# Nanobody variants against a TfoX N-terminal domain-containing protein

The target is a TfoX N-terminal domain-containing protein from Actinomycetes.

Target sequence: MAYDEILAGRVRDRLAGLPGISDKRMFGSLAFLLDGRLAVGVTGDDLMVRVGPDGADDALTRPGARLMEMGGRRMRGWVRVDGAELDDDVLTEWLGRARDFLETLPPR

Starting nanobody, numbered sequentially along the chain: EVQLVESGGGVVQPGRSLRLSCAASGFTFSDSTMHWVRQAPGKGLEWIGNILDDGSAYYNPSLKSLVTISRDDSTNTLYLQMNSLRAEDTAIYYCARFVFDPDGDFYFYWGKGTLVTVSS

Predicted starting complex, target first:
């Protein structure tokens, strides 16, 4: 088990009831999708958040936020947030950033 | 059509070495980040490592001393060298192509896998 199930539960509860919500496991992480698009994920104790390329500079100014990398490859439009920074209000804000970005994308 | 075909699996004795190959077609291999992933019986997927288009390789820290990933862009072939094999290395080994689109979505194209059994 490579992700914090308590954090995952907190994310799931906040996204429950949204249209098109689903999740899937990916390399020991849990990814959450809205209308088939990746929105956020939980890896280890941390939250991965899709903020989009234009949202990354501001997101990286937040406590505990850093660029998301996968095997040396920077994941443009994604940040990783330390779980230690994720009280309830901060978690809700990060999920809001992901939802805001997804709303800017054209319908699929 | 993206195709990834792994080969080189089989039964080997503990302590031996084995090199796996992945033949790739249907995309520009030289521009792609390629991965090796394995799945032991009854277990989840375990990331072994990757290799970027520039030849830089990154490894799962728990496996770093035992594996080496390389690529040959002239033959569109990805390699995994495994040394000092142990019974716990018994698994299906997959090569995978990572795709990251401009909108921030990502996904993997997977091969069919090749079985490695490490047994006395």
């Amino acid at each position: 088990m490579a992700y914090d199930e308590i954090l995952a539960g907190r994310v799931r509860d906040r996204l429950a009831g949204l249209p098109g919500i689903s999740d899937k496991r990916m390399f020991g992480s849990l990814a959450f999708l809205l209308d088939g698009r990746l929105a956020v994920g939980v890896t280890g104790d941390d939250l991965m958040v899709r903020v989009g390329p234009d949202g990354a500079d501001d997101a990286l100014t937040r406590p505990g936020a850093r660029l998301m990398e996968m095997g040396g490859r920077r994941m443009r439009g994604w940040v990783r947030v330390d779980g230690a920074e994720l009280d309830d209000d901060v978690l809700t804000e990060w999920l809001g950033r992901a939802r805001d970005f997804l709303e800017t994308l054209p319908p699929r | 059509e993206v195709q990834l075909v792994e080969s080189g699996g089989g039964v080997v004795q503990p302590g031996r070495s084995l090199r796996l190959s992945c033949a790739a077609s249907g995309f520009t291999f030289s521009d792609s980040t390629m991965h090796w992933v394995r799945q032991a019986p009854g277990k989840g997927l375990e990331w072994i490592g990757n290799i970027l288009d520039d030849g830089s390789a990154y490894y799962n820290p728990s496996l770093k001393s035992l594996v080496t990933i390389s690529r040959d862009d002239s033959t569109n072939t990805l390699y995994l060298q495994m040394n000092s094999l142990r019974a716990e290395d018994t698994a299906i080994y997959y090569c995978a192509r990572f795709v990251f689109d401009p909108d921030g979505d990502f996904y993997f194209y997977w091969g069919k896998g090749t079985l490695v059994t490490v047994s006395s």

All structures and binding effects here are predicted by computation, not measured.

Trial 1. Y58S replaces a CDR2 tyrosine that lies against target G71 and G72. With this mutation, predicted affinity decreases, and the starting design remains the current lead. The variant cannot be placed reliably on the target. Glycines leave their backbone open to a flat ring, and serine is probably too small to cover it.

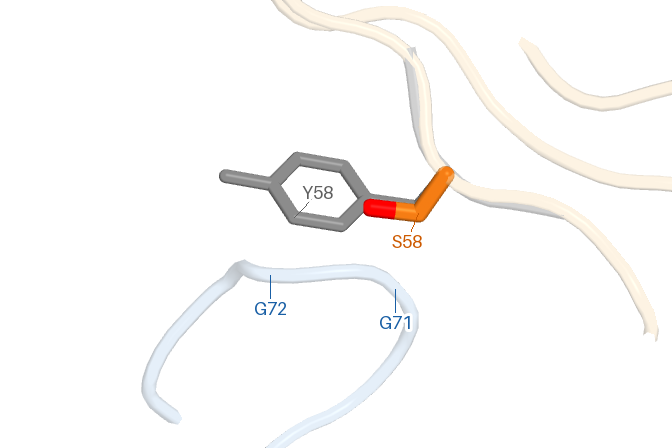
Y58S overlaid on the lead's pose near target G71 and G72, with the old side chain gray, the new one orange and target residues blue. The close-ups each come from a single predicted structure, whose polar contacts are dashed; the text counts only contacts that most of the models share.

Trial 2. D54S changes a CDR2 residue with no consistent target contact, and D105G changes a CDR3 aspartate that forms salt bridges with target R50 and R108. The binder's modelled hold loosens, and its position becomes uncertain. Losing the charge pairs is the likelier cause, though the mutations are not tested separately.

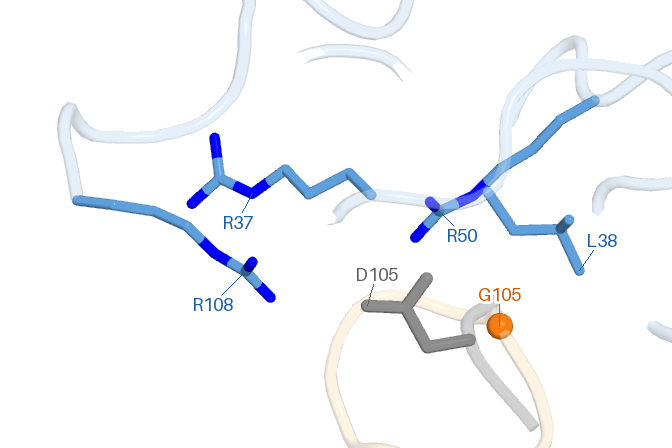
D105G near target R37, L38, R50 and R108.

Trial 3. F108D replaces a CDR3 phenylalanine resting on target F27 and M70. The variant is expected to bind more weakly than the current lead. No dependable pose emerges, but a short, charged side chain is presumably a poor partner for these hydrophobic residues.

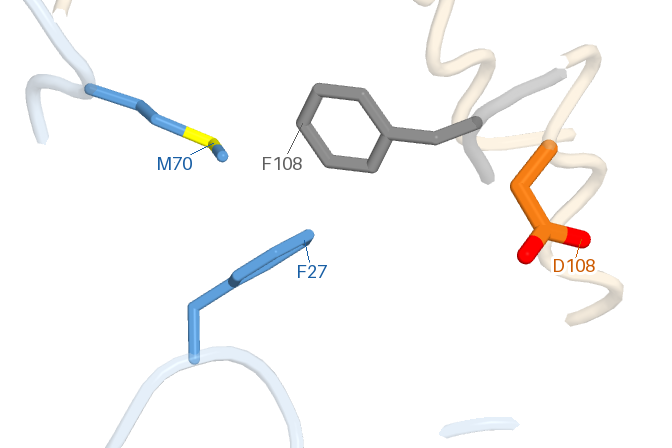
F108D beside target F27 and M70.

Trial 4. Y58K puts lysine in place of the CDR2 ring covering target G71 and G72. With it in place, the binder is predicted to bind worse. Its new contacts are unresolved. Lysine has the length that serine lacks, which suggests that the flat shape of tyrosine matters more than reach.

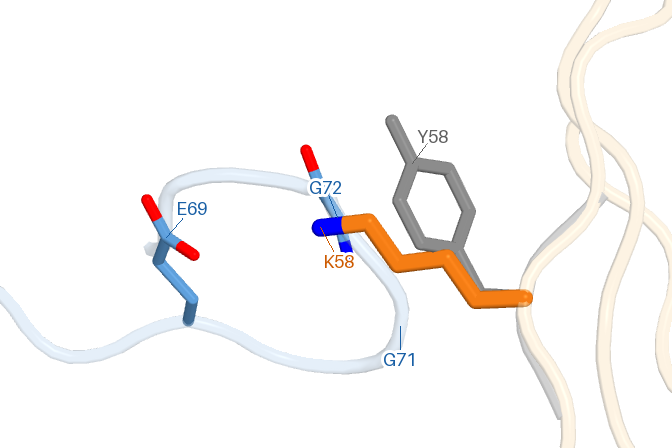
Y58K overlaid on the lead's pose near target E69, G71 and G72.

Trial 5. T33W replaces a CDR1 threonine that hydrogen-bonds to target R73. Affinity for the target is expected to fall. The model gives no trustworthy placement. Tryptophan removes the hydroxyl group and may be too bulky to sit beside the target's loop.

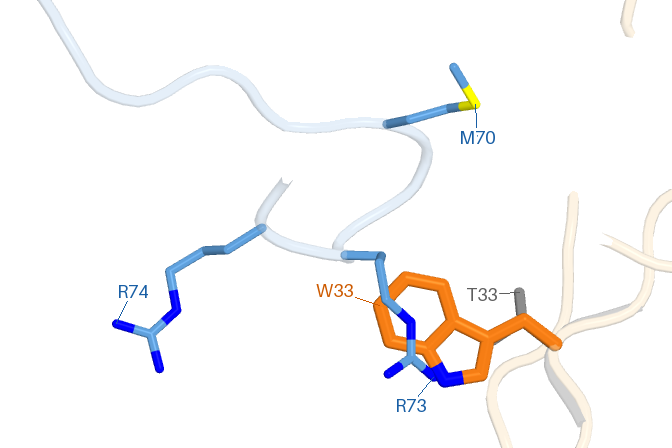
T33W overlaid on the lead's pose near target M70, R73 and R74.

Trial 6. T33E changes the CDR1 threonine bonded to target R73, and D105E lengthens the CDR3 acid paired with target R50 and R108. The modelled hold tightens, and this variant becomes the current lead. Binder E33 forms a salt bridge with target R73. Binder E105 gives up target R108 but keeps the R50 bridge, lies against R37, L38 and R50, and hydrogen-bonds to the L38 backbone. Binder D103 also gains a salt bridge to target R50. Glutamate's extra reach may improve the fit at position 105, but this trial cannot assign credit to either mutation.

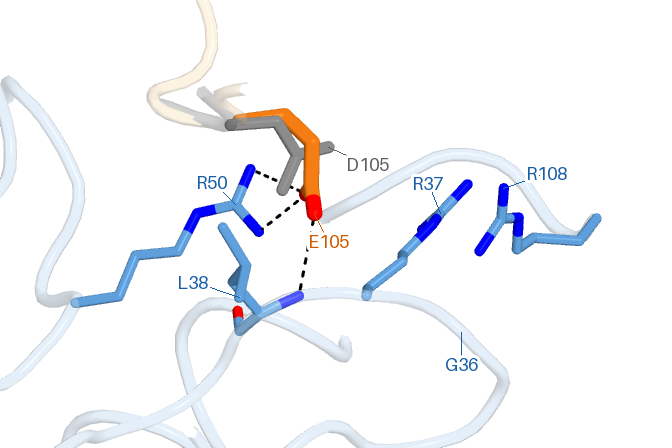
D105E among target G36, R37, L38, R50 and R108.

Trial 7. E33W replaces the CDR1 glutamate that pairs with target R73. The variant is predicted to show far weaker binding than the current lead. As in trial 5, no reliable complex forms in the model, again suggesting that a large ring does not fit here.

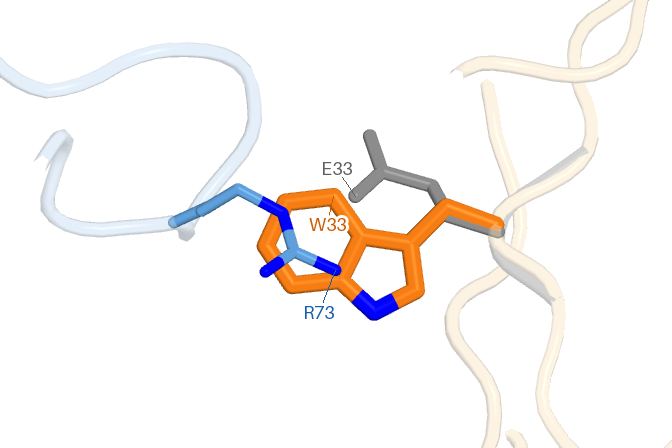
E33W overlaid on the lead's pose beside target R73.

Trial 8. F100Q replaces a CDR3 phenylalanine in contact with target M75, R76 and W78. With glutamine in place, the binder is predicted to bind far better and becomes the current lead. Binder Q100 still touches target M75 and R76 and adds two hydrogen bonds with R76, one through its own backbone and one to the arginine's backbone. Binder D103 now also rests on target L105. This stretch of target loop apparently favors a hydrogen-bonding partner enough to outweigh the lost W78 contact.

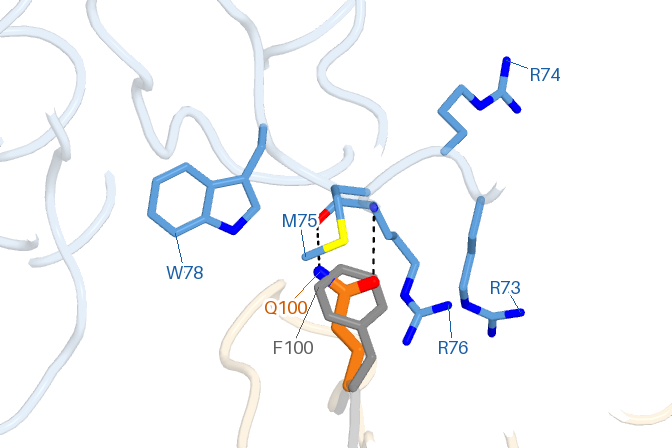
F100Q beside target R73, R74, M75, R76 and W78.

Trial 9. L52D changes a CDR2 leucine that only grazes target G71. E105F changes the CDR3 glutamate that contacts target R37, bonds to the L38 backbone and pairs with R50. With both mutations, predicted affinity drops sharply, and the pose is uncertain. Phenylalanine can make neither of the glutamate's polar interactions, a likely cause, although L52D may contribute.

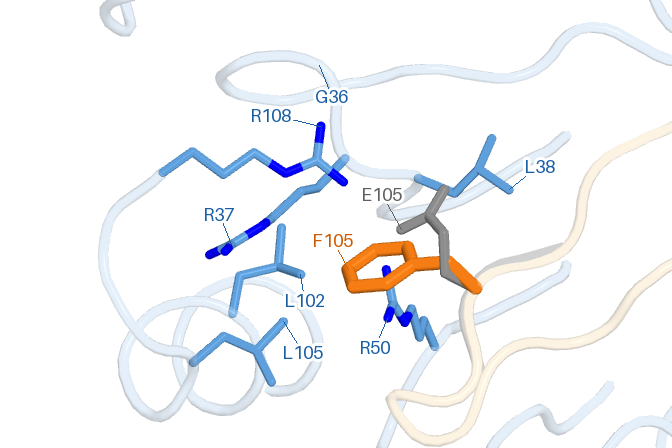
E105F overlaid on the lead's pose near target residues including R37, L38, R50 and L105.

Trial 10. Q100P and F108Q alter two CDR3 residues: the glutamine that touches target M75 and bonds to R76, and the phenylalanine against target F27 and M70. The computed hold loosens greatly, leaving no dependable contacts to inspect. Proline lacks a backbone NH and may distort the loop, while glutamine at 108 offers little hydrophobic surface. Either could account for the loss.

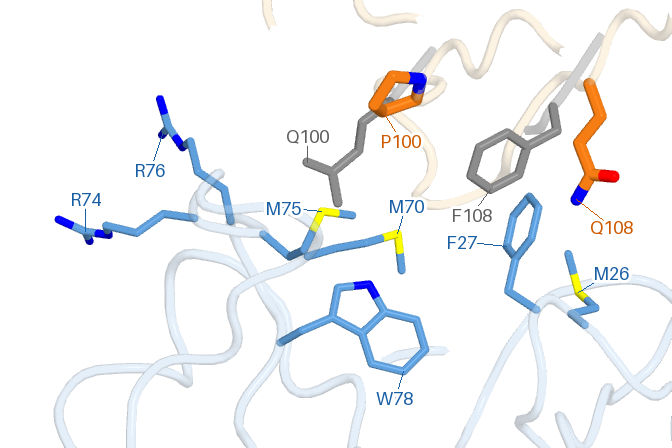
Q100P and F108Q near target M26, F27, M70, R74, M75, R76 and W78.

Trial 11. P102I replaces a CDR3 proline whose backbone hydrogen-bonds to target R76, and F108L replaces the ring on target F27 and M70. The variant is expected to bind much more weakly than the current lead. Binder I102 only brushes target P53 and R76, binder L108 keeps target F27 but loses M70, and binder D103 loses its salt bridge to target R50. Proline may set the shape of the CDR3 turn, and leucine may be too small to span the hydrophobic patch. Their separate effects are unknown.

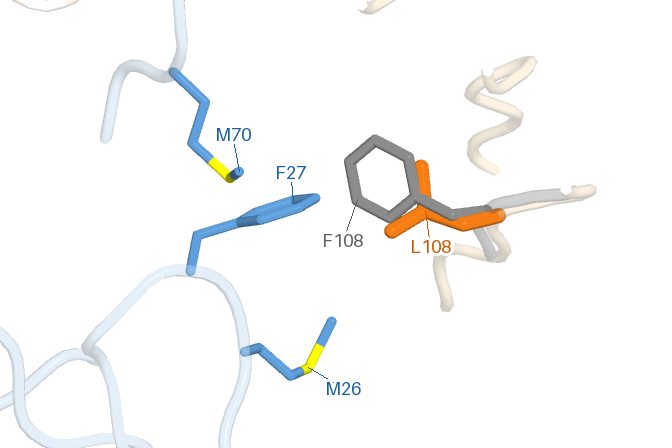
F108L beside target M26, F27 and M70.

Trial 12. E33T returns the CDR1 glutamate, salt-bridged to target R73, to the starting threonine. With threonine in place, the binder is predicted to bind better and becomes the current lead. Binder T33 hydrogen-bonds to target R73, and framework W47 gains contact with target F27. A compact polar residue may let the surfaces settle together better than a longer charged one. This hints that D105E drove the gain in trial 6, although F100Q has since changed the background.

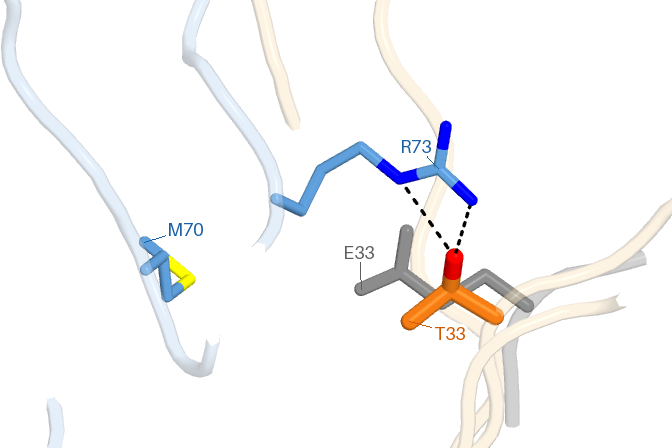
E33T near target M70 and R73.

Trial 13. G104D changes a CDR3 glycine whose backbone hydrogen-bonds to target W78, and F108K changes the phenylalanine now touching target M26, F27 and M70. Affinity is predicted to decrease steeply, and the binder has no well-defined placement. A side chain at 104 may crowd or strain the turn, while lysine brings charge to a hydrophobic patch. Neither effect is isolated.

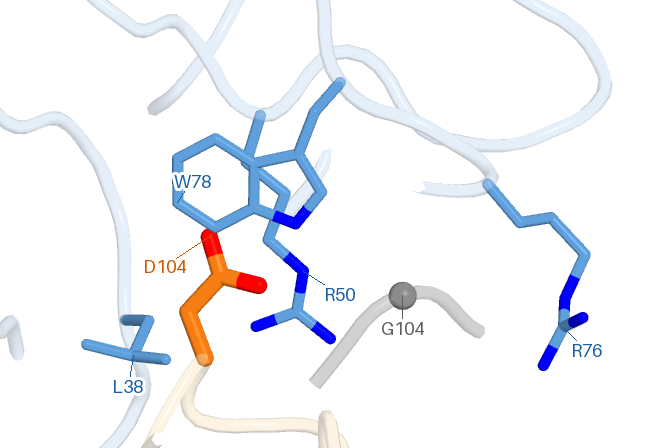
G104D overlaid on the lead's pose near target L38, R50, R76 and W78.

Trial 14. G104Y replaces the same glycine bonded to target W78, and F106G replaces a CDR3 phenylalanine nestled among target M26, L38, M70, M75 and W78. The modelled grip becomes far looser, with no reliable pose. Removing the ring probably empties a hydrophobic pocket, and tyrosine may not fit the turn, but the blame cannot be divided.

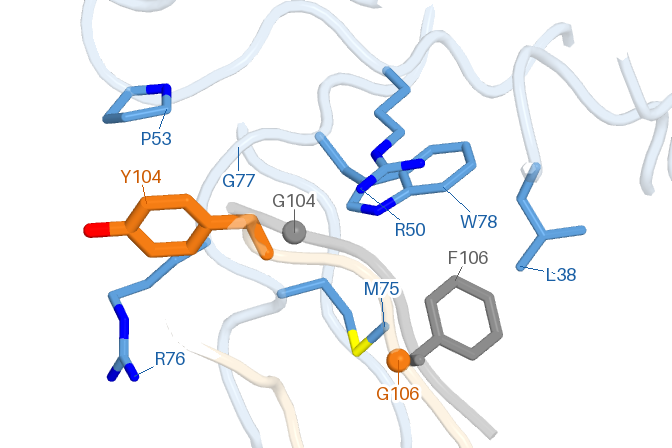
G104Y and F106G near target L38, R50, P53, M75, R76, G77 and W78.

Trial 15. E105M replaces the CDR3 glutamate that lies along target R37, bonds to the L38 backbone and pairs with R50. The variant is predicted to show weaker binding than the current lead. Binder M105 still touches target L38 and R50, but the salt bridge, hydrogen bond and R37 contact are gone. Since methionine is similar in length, the carboxylate appears to be what matters.

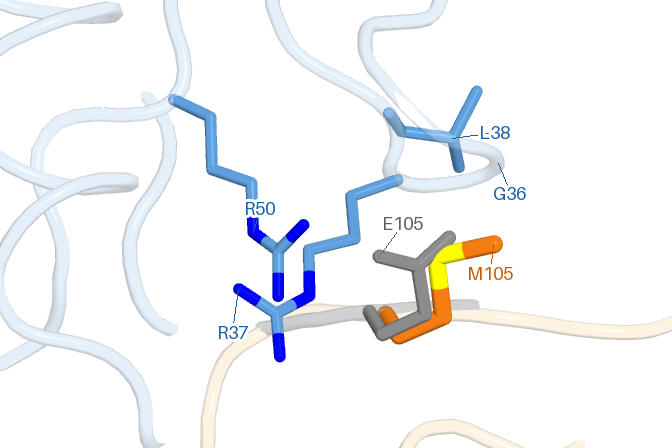
E105M beside target G36, R37, L38 and R50.

Trial 16. Y58Q replaces the CDR2 tyrosine lying over target G71 and G72. With this mutation in place, the binder is expected to bind far worse. Binder Q58 hydrogen-bonds to the target's G72 backbone but no longer covers the glycines. One polar bond apparently cannot replace the ring, in keeping with the serine and lysine variants.

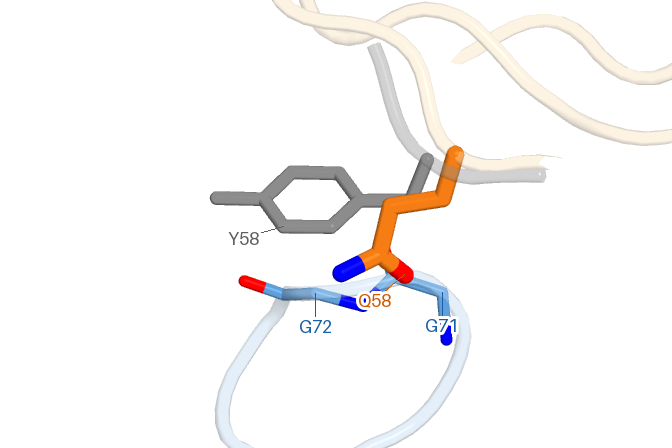
Y58Q beside target G71 and G72.

The best design overall is the lead from trial 12. It differs from the start by F100Q and D105E and is predicted to bind far better.

Final sequence: EVQLVESGGGVVQPGRSLRLSCAASGFTFSDSTMHWVRQAPGKGLEWIGNILDDGSAYYNPSLKSLVTISRDDSTNTLYLQMNSLRAEDTAIYYCARFVQDPDGEFYFYWGKGTLVTVSS

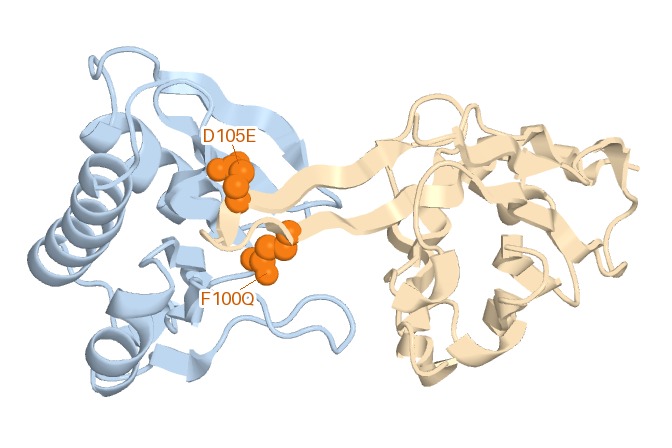
The whole final complex, with the target pale blue, the binder pale orange and the changed side chains, Q100 and E105, as orange spheres.

The predictions favor a binder that covers the target's hydrophobic surface with aromatic side chains, mostly from CDR3. Binder F106 sits among target M26, L38, M70, M75 and W78, binder F108 spans target M26, F27 and M70, and binder F98 meets target M70, R73 and M75. Framework V37, W47 and W110 gather around target F27, and CDR2 Y58 lays its ring over target G71 and G72.

Around that core, the predictions favor polar partners for the target's arginines: a small threonine at binder 33 for R73, glutamine at 100 for R76, and aspartate at 103 with glutamate at 105 for R50. Binder P102, G104 and F106 appear worth keeping, though each is changed only alongside another mutation.

The changes to avoid, on these predictions, are tryptophan at binder 33, loss of the ring at 58, loss of the acid at 105, and charge or probably any smaller side chain at 108. An added salt bridge or hydrogen bond is not enough by itself, as binder E33 and Q58 each make one and still rank below threonine and tyrosine.